# Minibinder design against an actinomycete AB hydrolase-1 domain

The target was an AB hydrolase-1 domain-containing protein from Actinomycetes, possibly a single domain of the full protein. At its site, a binder strand ran between two target strands, while a binder helix lay across neighbouring loops and aromatic side chains.

Target sequence: MDSHIYKKAANRLPHLAGINVIRFNTRGTKSDQGISEGQFGEGITEREDVIAAINYSFDQLGIKKLWVSGWSFGSDLALKYARDKRVMGLILLSPPLRFSTDEDLAFWGQDGRGITALIPEFDDYLKPDQAKQRFAPIPQAELIAIKDGKHLWVGEPFVHRVLSEIVKVISPERLPIPLEI

Starting minibinder, 66 residues: MSDTALLVLHPMPTDEALAGLTVAETRAAEREELAGASPGSKHAVRRKYQILIDHAMGRDADEAER

Backbone model:
């Protein structure tokens, strides 16, 4: 099952902000247009899935402006594999940075595209002060510490905040978004 | 606006026998598998269990909304 934050993003962002939400599992499970086969060498399979999802968004769905977002381990996948120059930027939720190397981060720092990272104050893995140090190779990254936040983004105030920060990056003219559905 | 999109990445577990565990059970299973893993396989074990933990936490989030 998708994280609840991305389920809510998919249900709300299209009508609230005109942002299509494309949900790809790294195994390409048939979430509507899944295309992955789930193959050998798990790191290689995940790379192919992310690259295919980006190509599918542009080539089959006709998207012209694409951001890539990852929650938890998905944020490591975004930093590693969502490097296609057509990607406008990354939006990272609760990034643990357990599987991103300094070289992965340095790529984005040299590249210069926008990175927005929402760091829950009470994350299990990477807290705001630690994130400030770990993201040093990406000097342009905007690190947003969320008071009282936890890894899972449970609760409508946190959902509203996360969706608002996404809209701020992608379609800021659509702010504010409603507090209730 | 209709040509603007957010691609969201959420990796799926590959080990179905472990996919239903709680967070605590999943962490215990990780410790046990790491103890038996060769040095060359520990990275893959940690990656597998991060995916499983993310999904177990997601189920906890769904329950908290009820």
């Amino acid at each position: 099952m998708d994280s609840h934050i991305y389920k809510k993003a998919a249900n709300r962002l299209p009508h609230l902000a005109g942002i299509n939400v494309i949900r790809f599992n790294t195994r390409g499970t048939k979430s509507d247009q899944g295309i992955s086969e789930g193959q050998f060498g798990e790191g290689i399979t995940e790379r192919e899935d992310v690259i295919a999802a980006i190509n599918y968004s542009f080539d089959q769905l006709g998207i012209k402006k694409l951001w890539v977002s990852g929650w938890s381990f998905g944020s490591d996948l975004a930093l590693k594999y969502a490097r296609d120059k057509r990607v406008m930027g990354l939006i990272l939720l609760s990034p643990p940075l357990r599987f991103s190397t300094d070289e992965d981060l340095a790529f984005w720092g040299q590249d210069g595209r926008g990175i927005t990272a929402l760091i829950p104050e009470f994350d299990d893995y990477l807290k705001p002060d630690q994130a400030k140090q770990r993201f040093a190779p990406i000097p342009q990254a905007e690190l947003i510490a969320i008071k009282d936040g936890k890894h899972l983004w449970v609760g409508e105030p946190f959902v509203h905040r996360v969706l608002s920060e996404i809209v701020k990056v992608i379609s800021p003219e659509r702010l504010p978004i409603p507090l209730e559905i | 606006m209709s040509d603007t999109a957010l691609l969201v990445l959420h990796p799926m577990p590959t080990d179905e026998a472990l996919a239903g565990l709680t967070v605590a059970e999943t962490r215990a299973a990780e410790r046990e598998e790491l103890a038996g893993a060769s040095p060359g396989s520990k990275h893959a074990v940690r990656r597998k269990y991060q995916i499983l933990i993310d999904h177990a936490m997601g189920r906890d989030a769904d329950e908290a909304e009820r």

All structures and all changes in binding were predicted by computation, and none was confirmed by measurement. In each round, a script made swaps in the binder's parent sequence, meaning the best design up to then, and the variant was compared with that parent.

## Round 1: positions 7, 8 and 47

With isoleucine in place of Leu7, methionine in place of Val8 and tryptophan in place of Arg47, predicted binding came out weaker. The binder sat differently, its strand apparently out of register: Ile7 faced the target's Tyr6 and Arg23, while Met8 took over Leu7's hydrophobic site at target Ala53, Ile54 and Leu66. On the helix, Trp47 lacked arginine's salt bridge to target Glu46. The swaps were dropped.

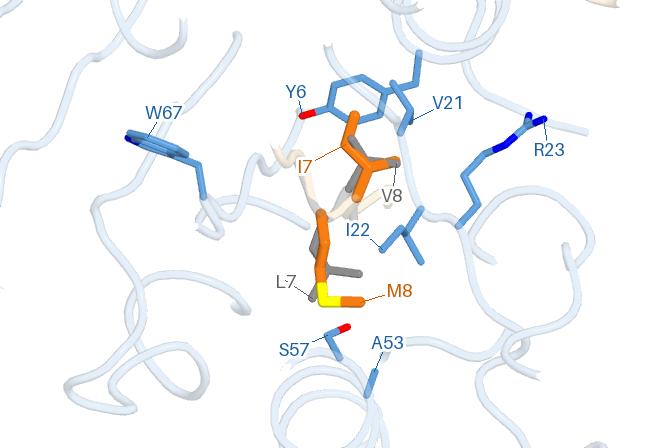
Isoleucine in place of Leu7 and methionine in place of Val8 near target Tyr6, Ile22, Arg23 and Ala53, with old side chains gray, new ones orange and target residues blue. Dashes in these pictures mark polar contacts in a single prediction; the description keeps to bonds found in a majority of the models.

## Round 2: positions 4, 7 and 57

Summary for tryptophan in place of Thr4, methionine in place of Leu7 and isoleucine in place of Met57: a predicted improvement. On the strand, Trp4 traded contact with target Trp67 for Ile170, and flexible, nonpolar Met7 stayed against target Ala53, Ile54 and Leu66. On the helix, Ile57 kept target Leu152 but lost His151. These contacts did not explain the gain. All three swaps entered the parent sequence.

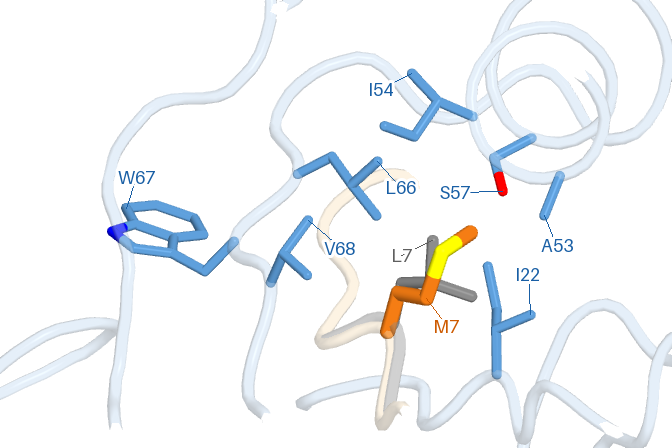
Methionine in place of Leu7, among target Ile22, Ala53, Ile54 and Leu66.

## Round 3: position 58

Valine in place of Gly58 left the design a weaker predicted binder. Glycine, on the helix, had only grazed target Leu152, whereas valine rested against Met1, Ser3, Trp71 and Leu152 of the target. The added contact gave no clue to the loss, and the swap was not kept.

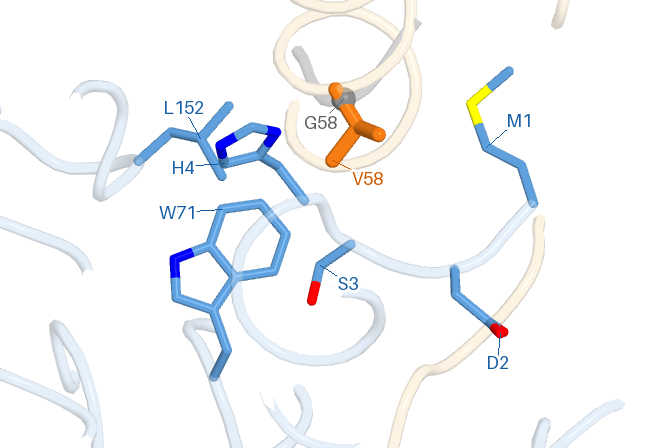
Valine in place of Gly58, beside target Met1, Ser3, Trp71 and Leu152.

## Round 4: position 4

With threonine in place of Trp4, predicted binding came out stronger. This reversal restored contact with target Trp67 at the expense of Ile170, leaving the hydrogen bonds to target Asn20 intact. Threonine's preference for strands may have helped. The result also placed round 2's gain with Met7, Ile57 or both. Thr4 was carried forward.

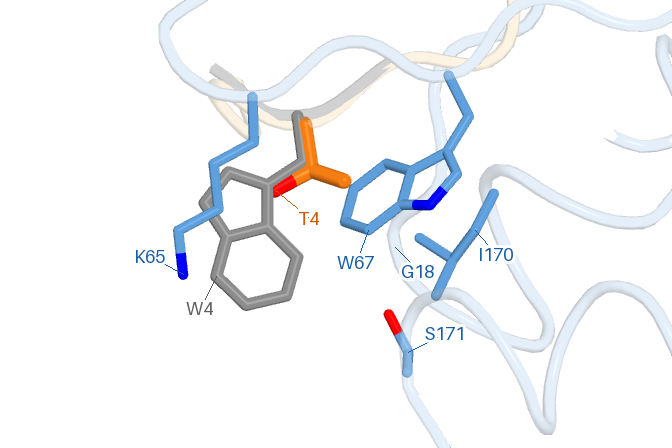
Threonine in place of Trp4, near target Lys65, Trp67 and Ile170.

## Round 5: positions 6, 51 and 61

Summary for phenylalanine in place of Leu6, leucine in place of Ile51 and glycine in place of Ala61: a large predicted setback. Phe6 reached target Tyr6, Val21 and Ile91 but lost Trp67. The binder's Leu51, Arg47 and Gln50 all came away from target Phe73, and Gly61 made no lasting contact. Loosening of the helix from that aromatic ring was a plausible cause, though no single swap could be blamed. The parent sequence stayed.

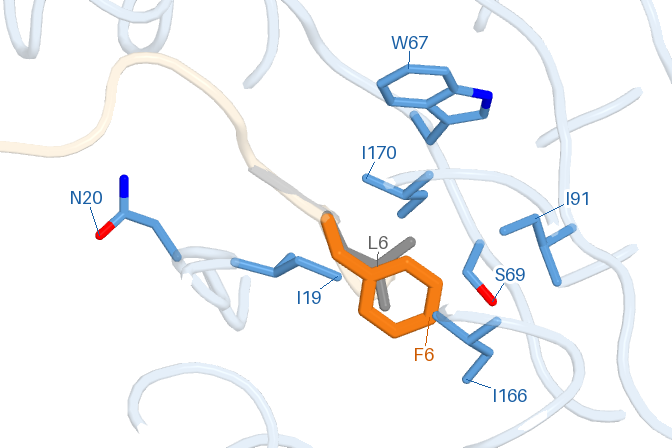
Phenylalanine in place of Leu6, among target Trp67, Ile91, Ile166 and Ile170.

## Round 6: position 54

Glutamate in place of Asp54 made for a weaker predicted binder. Like aspartate, it hydrogen-bonded from the helix to target Ser72 and the Phe73 backbone, and it added packing on both. A longer side chain may cost more to hold still, but the contacts showed no defect. Asp54 was retained.

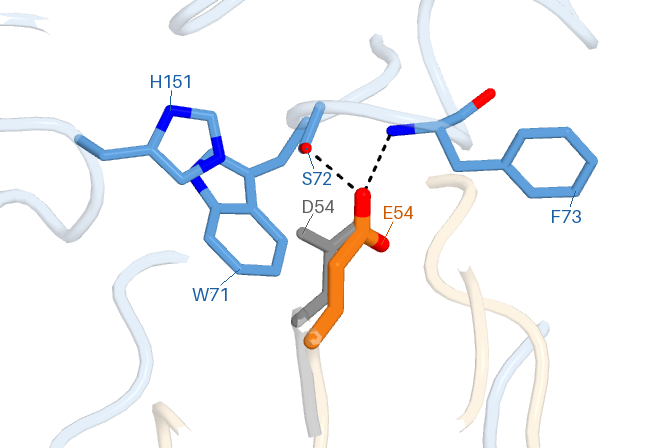
Glutamate in place of Asp54, beside target Trp71, Ser72 and Phe73.

## Round 7: positions 7, 9 and 54

With valine in place of Met7, proline in place of Leu9 and lysine in place of Asp54, predicted binding came out far weaker. The binder shifted, and Val7 lost target Ala53 and Ile54. Pro9, having no amide hydrogen, gave up the backbone bond to target Ser69, along with packing on Val50 and Ala78. Lys54 could not replace the carboxylate as a hydrogen-bond acceptor and found no stable partner. Any of these could have contributed, and none was kept.

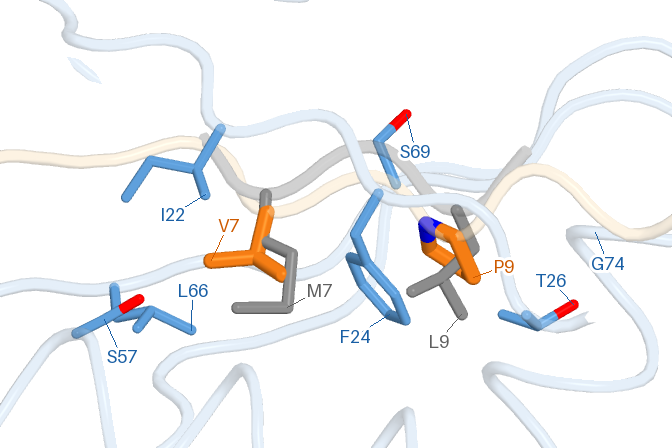
Valine in place of Met7 and proline in place of Leu9, near target Ile22, Phe24, Leu66 and Ser69.

## Round 8: positions 51 and 65

Summary for alanine in place of Ile51 and asparagine in place of Glu65: a large predicted setback. Ala51 no longer reached target Phe73, and the binder's Asp54 lost its bond to that residue's backbone. Glu65 had only brushed the target, and Asn65 made no lasting contact, so position 51 seemed the likelier cause. Both swaps were discarded.

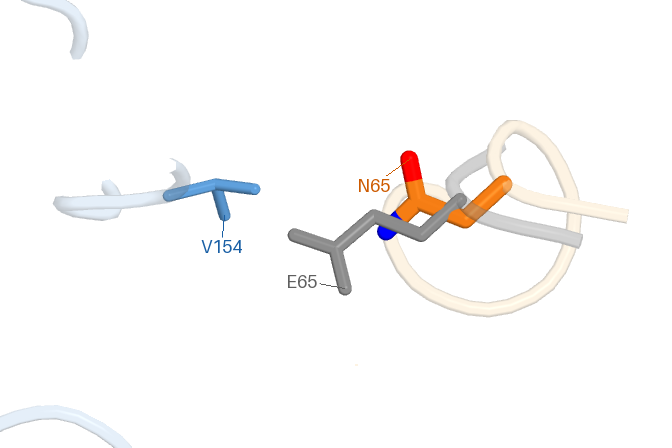
Asparagine in place of Glu65 near target Val154, with the old binder laid onto the new pose.

## Round 9: positions 58 and 60

Valine in place of Gly58 and alanine in place of Asp60 left the design a stronger predicted binder. Where glycine had hardly met the target, Val58 lay against its His4 and Trp71 rings, and the binder's Gln50 gained packing on target Tyr125. Neither residue at position 60 made lasting contact, although alanine generally suits a helix better. Valine alone had lost ground in round 3, so its value seemed to depend on context, perhaps Ala60 or the restored Thr4. Both swaps joined the parent sequence.

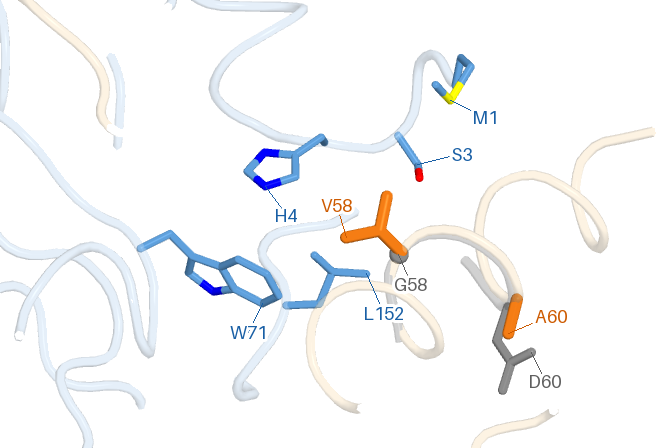
Valine in place of Gly58 and alanine in place of Asp60, with target His4, Trp71 and Leu152.

## Round 10: positions 30 and 50

With aspartate in place of both Glu30 and Gln50, predicted binding came out far weaker. Each new helix residue formed a salt bridge with target Arg98, which Glu30 had only skimmed. However, Asp50 lost glutamine's contacts with target Phe99 and Tyr125 and brought negative charge near target Asp76. Those costs may have outweighed the salt bridges. The parent sequence was unchanged.

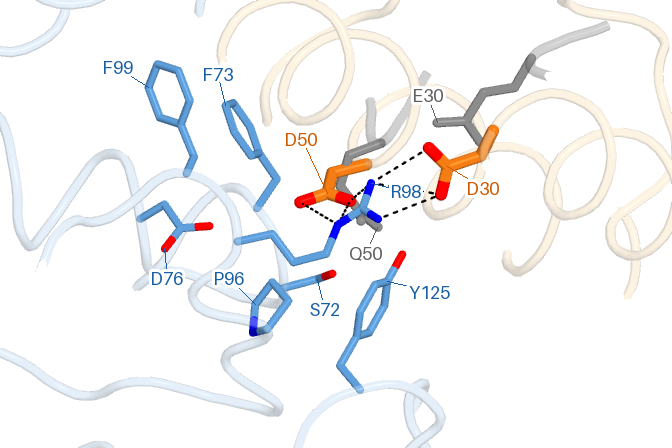
Aspartate in place of Gln50 and Glu30, near target Asp76, Arg98, Phe99 and Tyr125.

## Round 11: positions 5, 51 and 61

Summary for tyrosine in place of Ala5, tryptophan in place of Ile51 and methionine in place of Ala61: a large predicted setback. The variant could not be placed reliably on the target. Ala5 had nestled against target Asn20, Ile22 and Ile63, Ile51 against Phe73, and Ala61 near Ser3. All the replacements were larger, so crowding was possible, but none was adopted or tested alone.

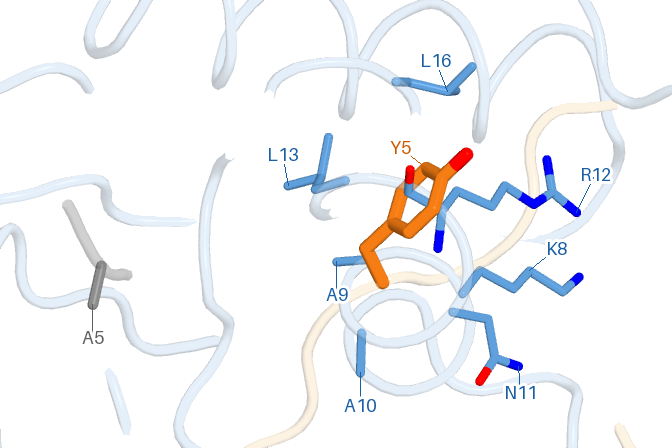
Tyrosine in place of Ala5, with the variant laid onto the earlier design's pose and target Lys8, Arg12, Leu13 and Leu16 drawn.

## Round 12: positions 7, 9 and 47

Arginine in place of Met7, serine in place of Leu9 and valine in place of Arg47 left the design about as good a predicted binder. The pose moved, and Arg7 left methionine's hydrophobic site to form a salt bridge with target Asp2, close to the like-charged Arg23. Ser9 lost most of leucine's packing. Val47 lost the bridge to target Glu46 but kept Phe73 and Phe99 and added Phe40. The rearrangement may have offset the losses. The parent sequence stayed.

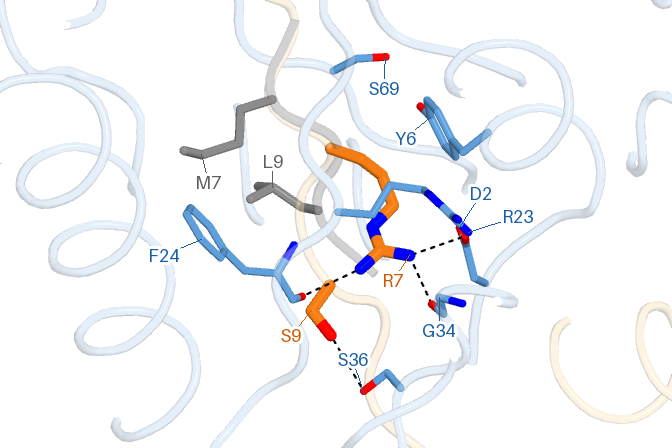
Arginine in place of Met7 and serine in place of Leu9, near target Asp2, Tyr6, Arg23 and Phe24.

## Round 13: position 62

With glutamate in place of Asp62, predicted binding came out about equal. Aspartate, late in the helix, had hydrogen-bonded to target Ser3, whereas glutamate bonded to the backbone of target Met1. The target's N-terminus apparently accommodated either length. Asp62 remained.

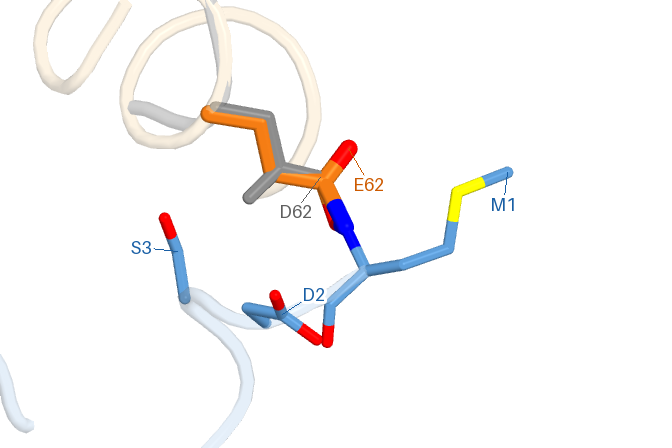
Glutamate in place of Asp62, beside target Met1, Asp2 and Ser3.

## Round 14: position 61

Summary for proline in place of Ala61: a large predicted setback. No dependable binding position emerged. Since alanine had made only glancing contact with target Ser3 and Leu152, the likelier cause was proline disrupting the binder's own helix. The swap was dropped.

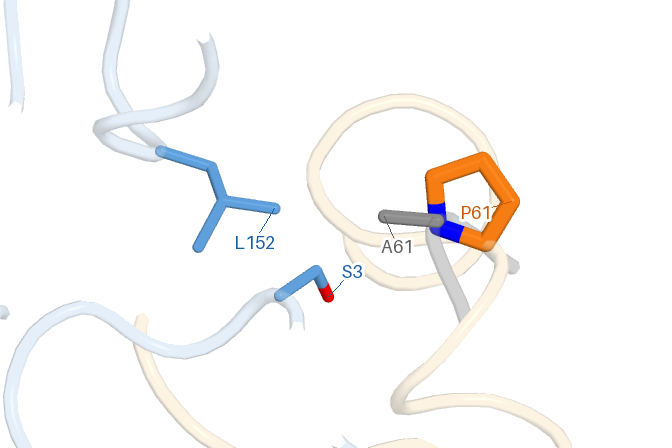
Proline in place of Ala61 near target Ser3 and Leu152, with the variant laid onto the earlier design's pose.

## Round 15: positions 4, 8 and 54

Asparagine in place of Thr4, aspartate in place of Val8 and glutamate in place of Asp54 left predicted binding roughly level. Asn4 lost target Lys65 but hydrogen-bonded to Ser171. Asp8 kept valine's backbone pairing and added a salt bridge to target Arg23. Glu54 made the same contacts as in round 6, so the strand swaps may have offset its cost. None was carried forward.

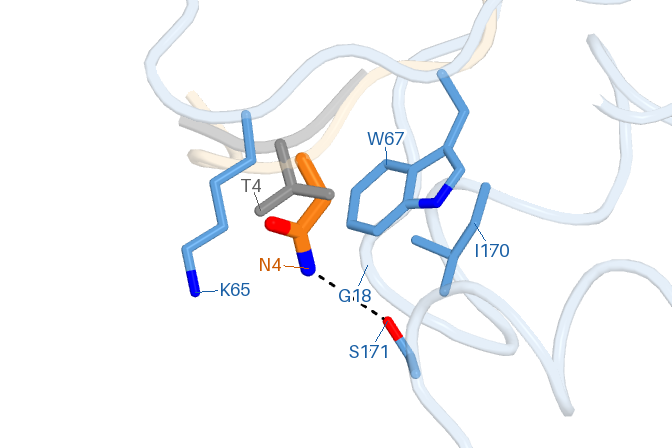
Asparagine in place of Thr4, near target Lys65, Trp67, Ile170 and Ser171.

## Round 16: positions 5 and 58

With glutamine in place of Ala5 and leucine in place of Val58, predicted binding came out far weaker, and the model settled on no trustworthy pose. As in round 11, a larger residue may not have fitted Ala5's space beside target Ile22 and Ile63. Leucine could also have upset valine's fit against target His4 and Trp71. Both swaps were discarded.

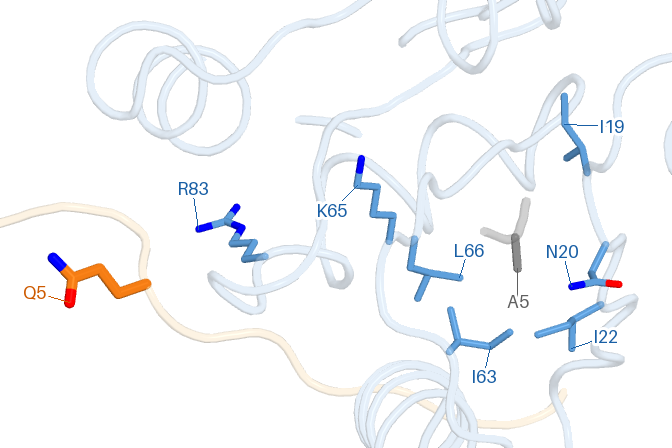
Glutamine in place of Ala5 near target Asn20, Ile22 and Ile63, with the variant laid onto the earlier design's pose.

## Round 17: positions 11, 12 and 61

Summary for tyrosine in place of Pro11, asparagine in place of Met12 and serine in place of Ala61: a large predicted setback. At the strand's end, Tyr11 hydrogen-bonded to target Glu46 but lost proline's packing on Gly74 and Leu77. Asn12 only brushed methionine's partner, target Asn25, and Ser61 bonded to target Ser3. The new polar bonds seemingly failed to repay the lost packing. The parent sequence stayed.

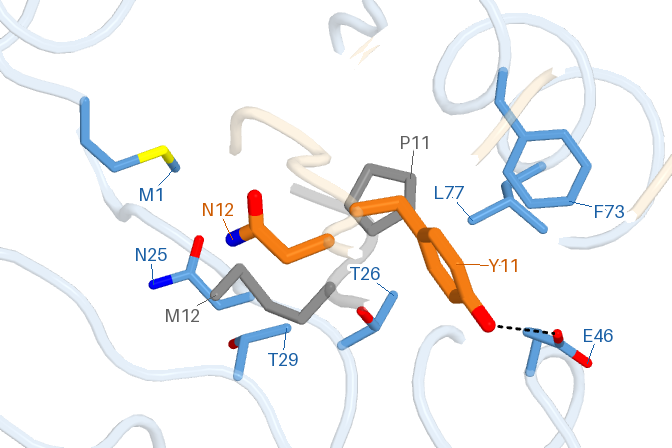
Tyrosine in place of Pro11 and asparagine in place of Met12, near target Asn25, Glu46, Phe73 and Leu77.

## Round 18: position 46

Tyrosine in place of Arg46 left the design a weaker predicted binder. The swap removed a positive charge from beside target Arg98, and the ring lay against that residue. However, this helix position lost target Phe99, and the binder's Gln50 lost its hydrogen bond to target Tyr125. Those losses may have outweighed the relief of repulsion and the polar bonds gained elsewhere. Arg46 was retained.

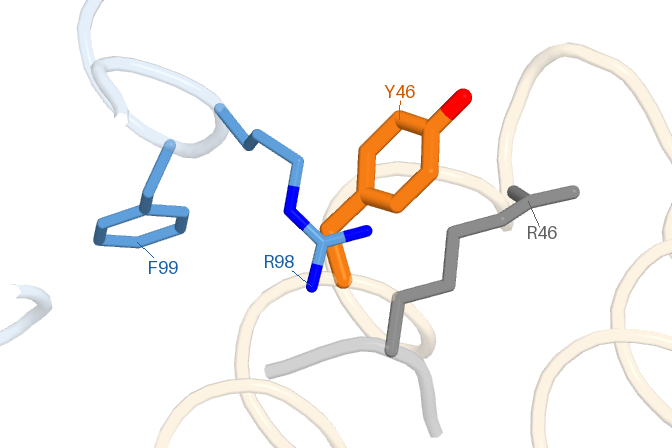
Tyrosine in place of Arg46, beside target Arg98 and Phe99.

## The best design

The best design came from round 9 and was predicted to bind far better than the start, with a confidently modelled interface. It carried methionine in place of Leu7, isoleucine in place of Met57, valine in place of Gly58 and alanine in place of Asp60.

Final sequence: MSDTALMVLHPMPTDEALAGLTVAETRAAEREELAGASPGSKHAVRRKYQILIDHAIVRAADEAER

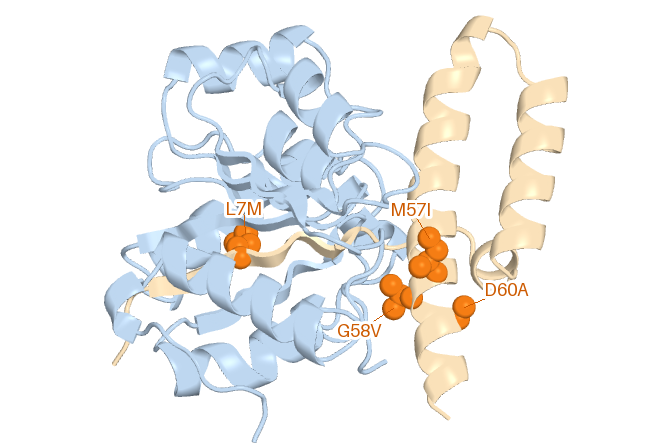
The whole final complex, with the target pale blue, the binder pale orange and side chains that differ from the start as orange spheres.

## What this target wants from a binder

The predictions favored a binder strand, roughly positions 3 to 10, paired with target Asn20 to Thr26 on one side and Lys64 to Ser69 on the other. Its preferred side chains were threonine over tryptophan at 4, small alanine at 5, and nonpolar Leu6, Met7, Leu9 and Pro11 against the target's hydrophobic surfaces. One rearranged variant nevertheless tolerated polar residues at 7 and 9.

On the helix, they favored Arg46, Arg47, Gln50 and Ile51 around target Phe73 and Phe99, with neutral Gln50 also bonding to target Arg98 and Tyr125. A short carboxylate at 54 suited target Ser72 and the Phe73 backbone. Further along, Ile57 and Val58 supplied compact nonpolar packing on target Leu152, His4 and Trp71, though valine was favored only in the design that also had Ala60 and Thr4. Position 62 accepted either acid.

The predictions disfavored proline at 61 and tyrosine at 46. Variants that enlarged Ala5, replaced Ile51 or otherwise changed Ala61 also fared badly, but always alongside other swaps. Added salt bridges and hydrogen bonds brought no predicted gain when packing on the target's aromatic residues was lost with them.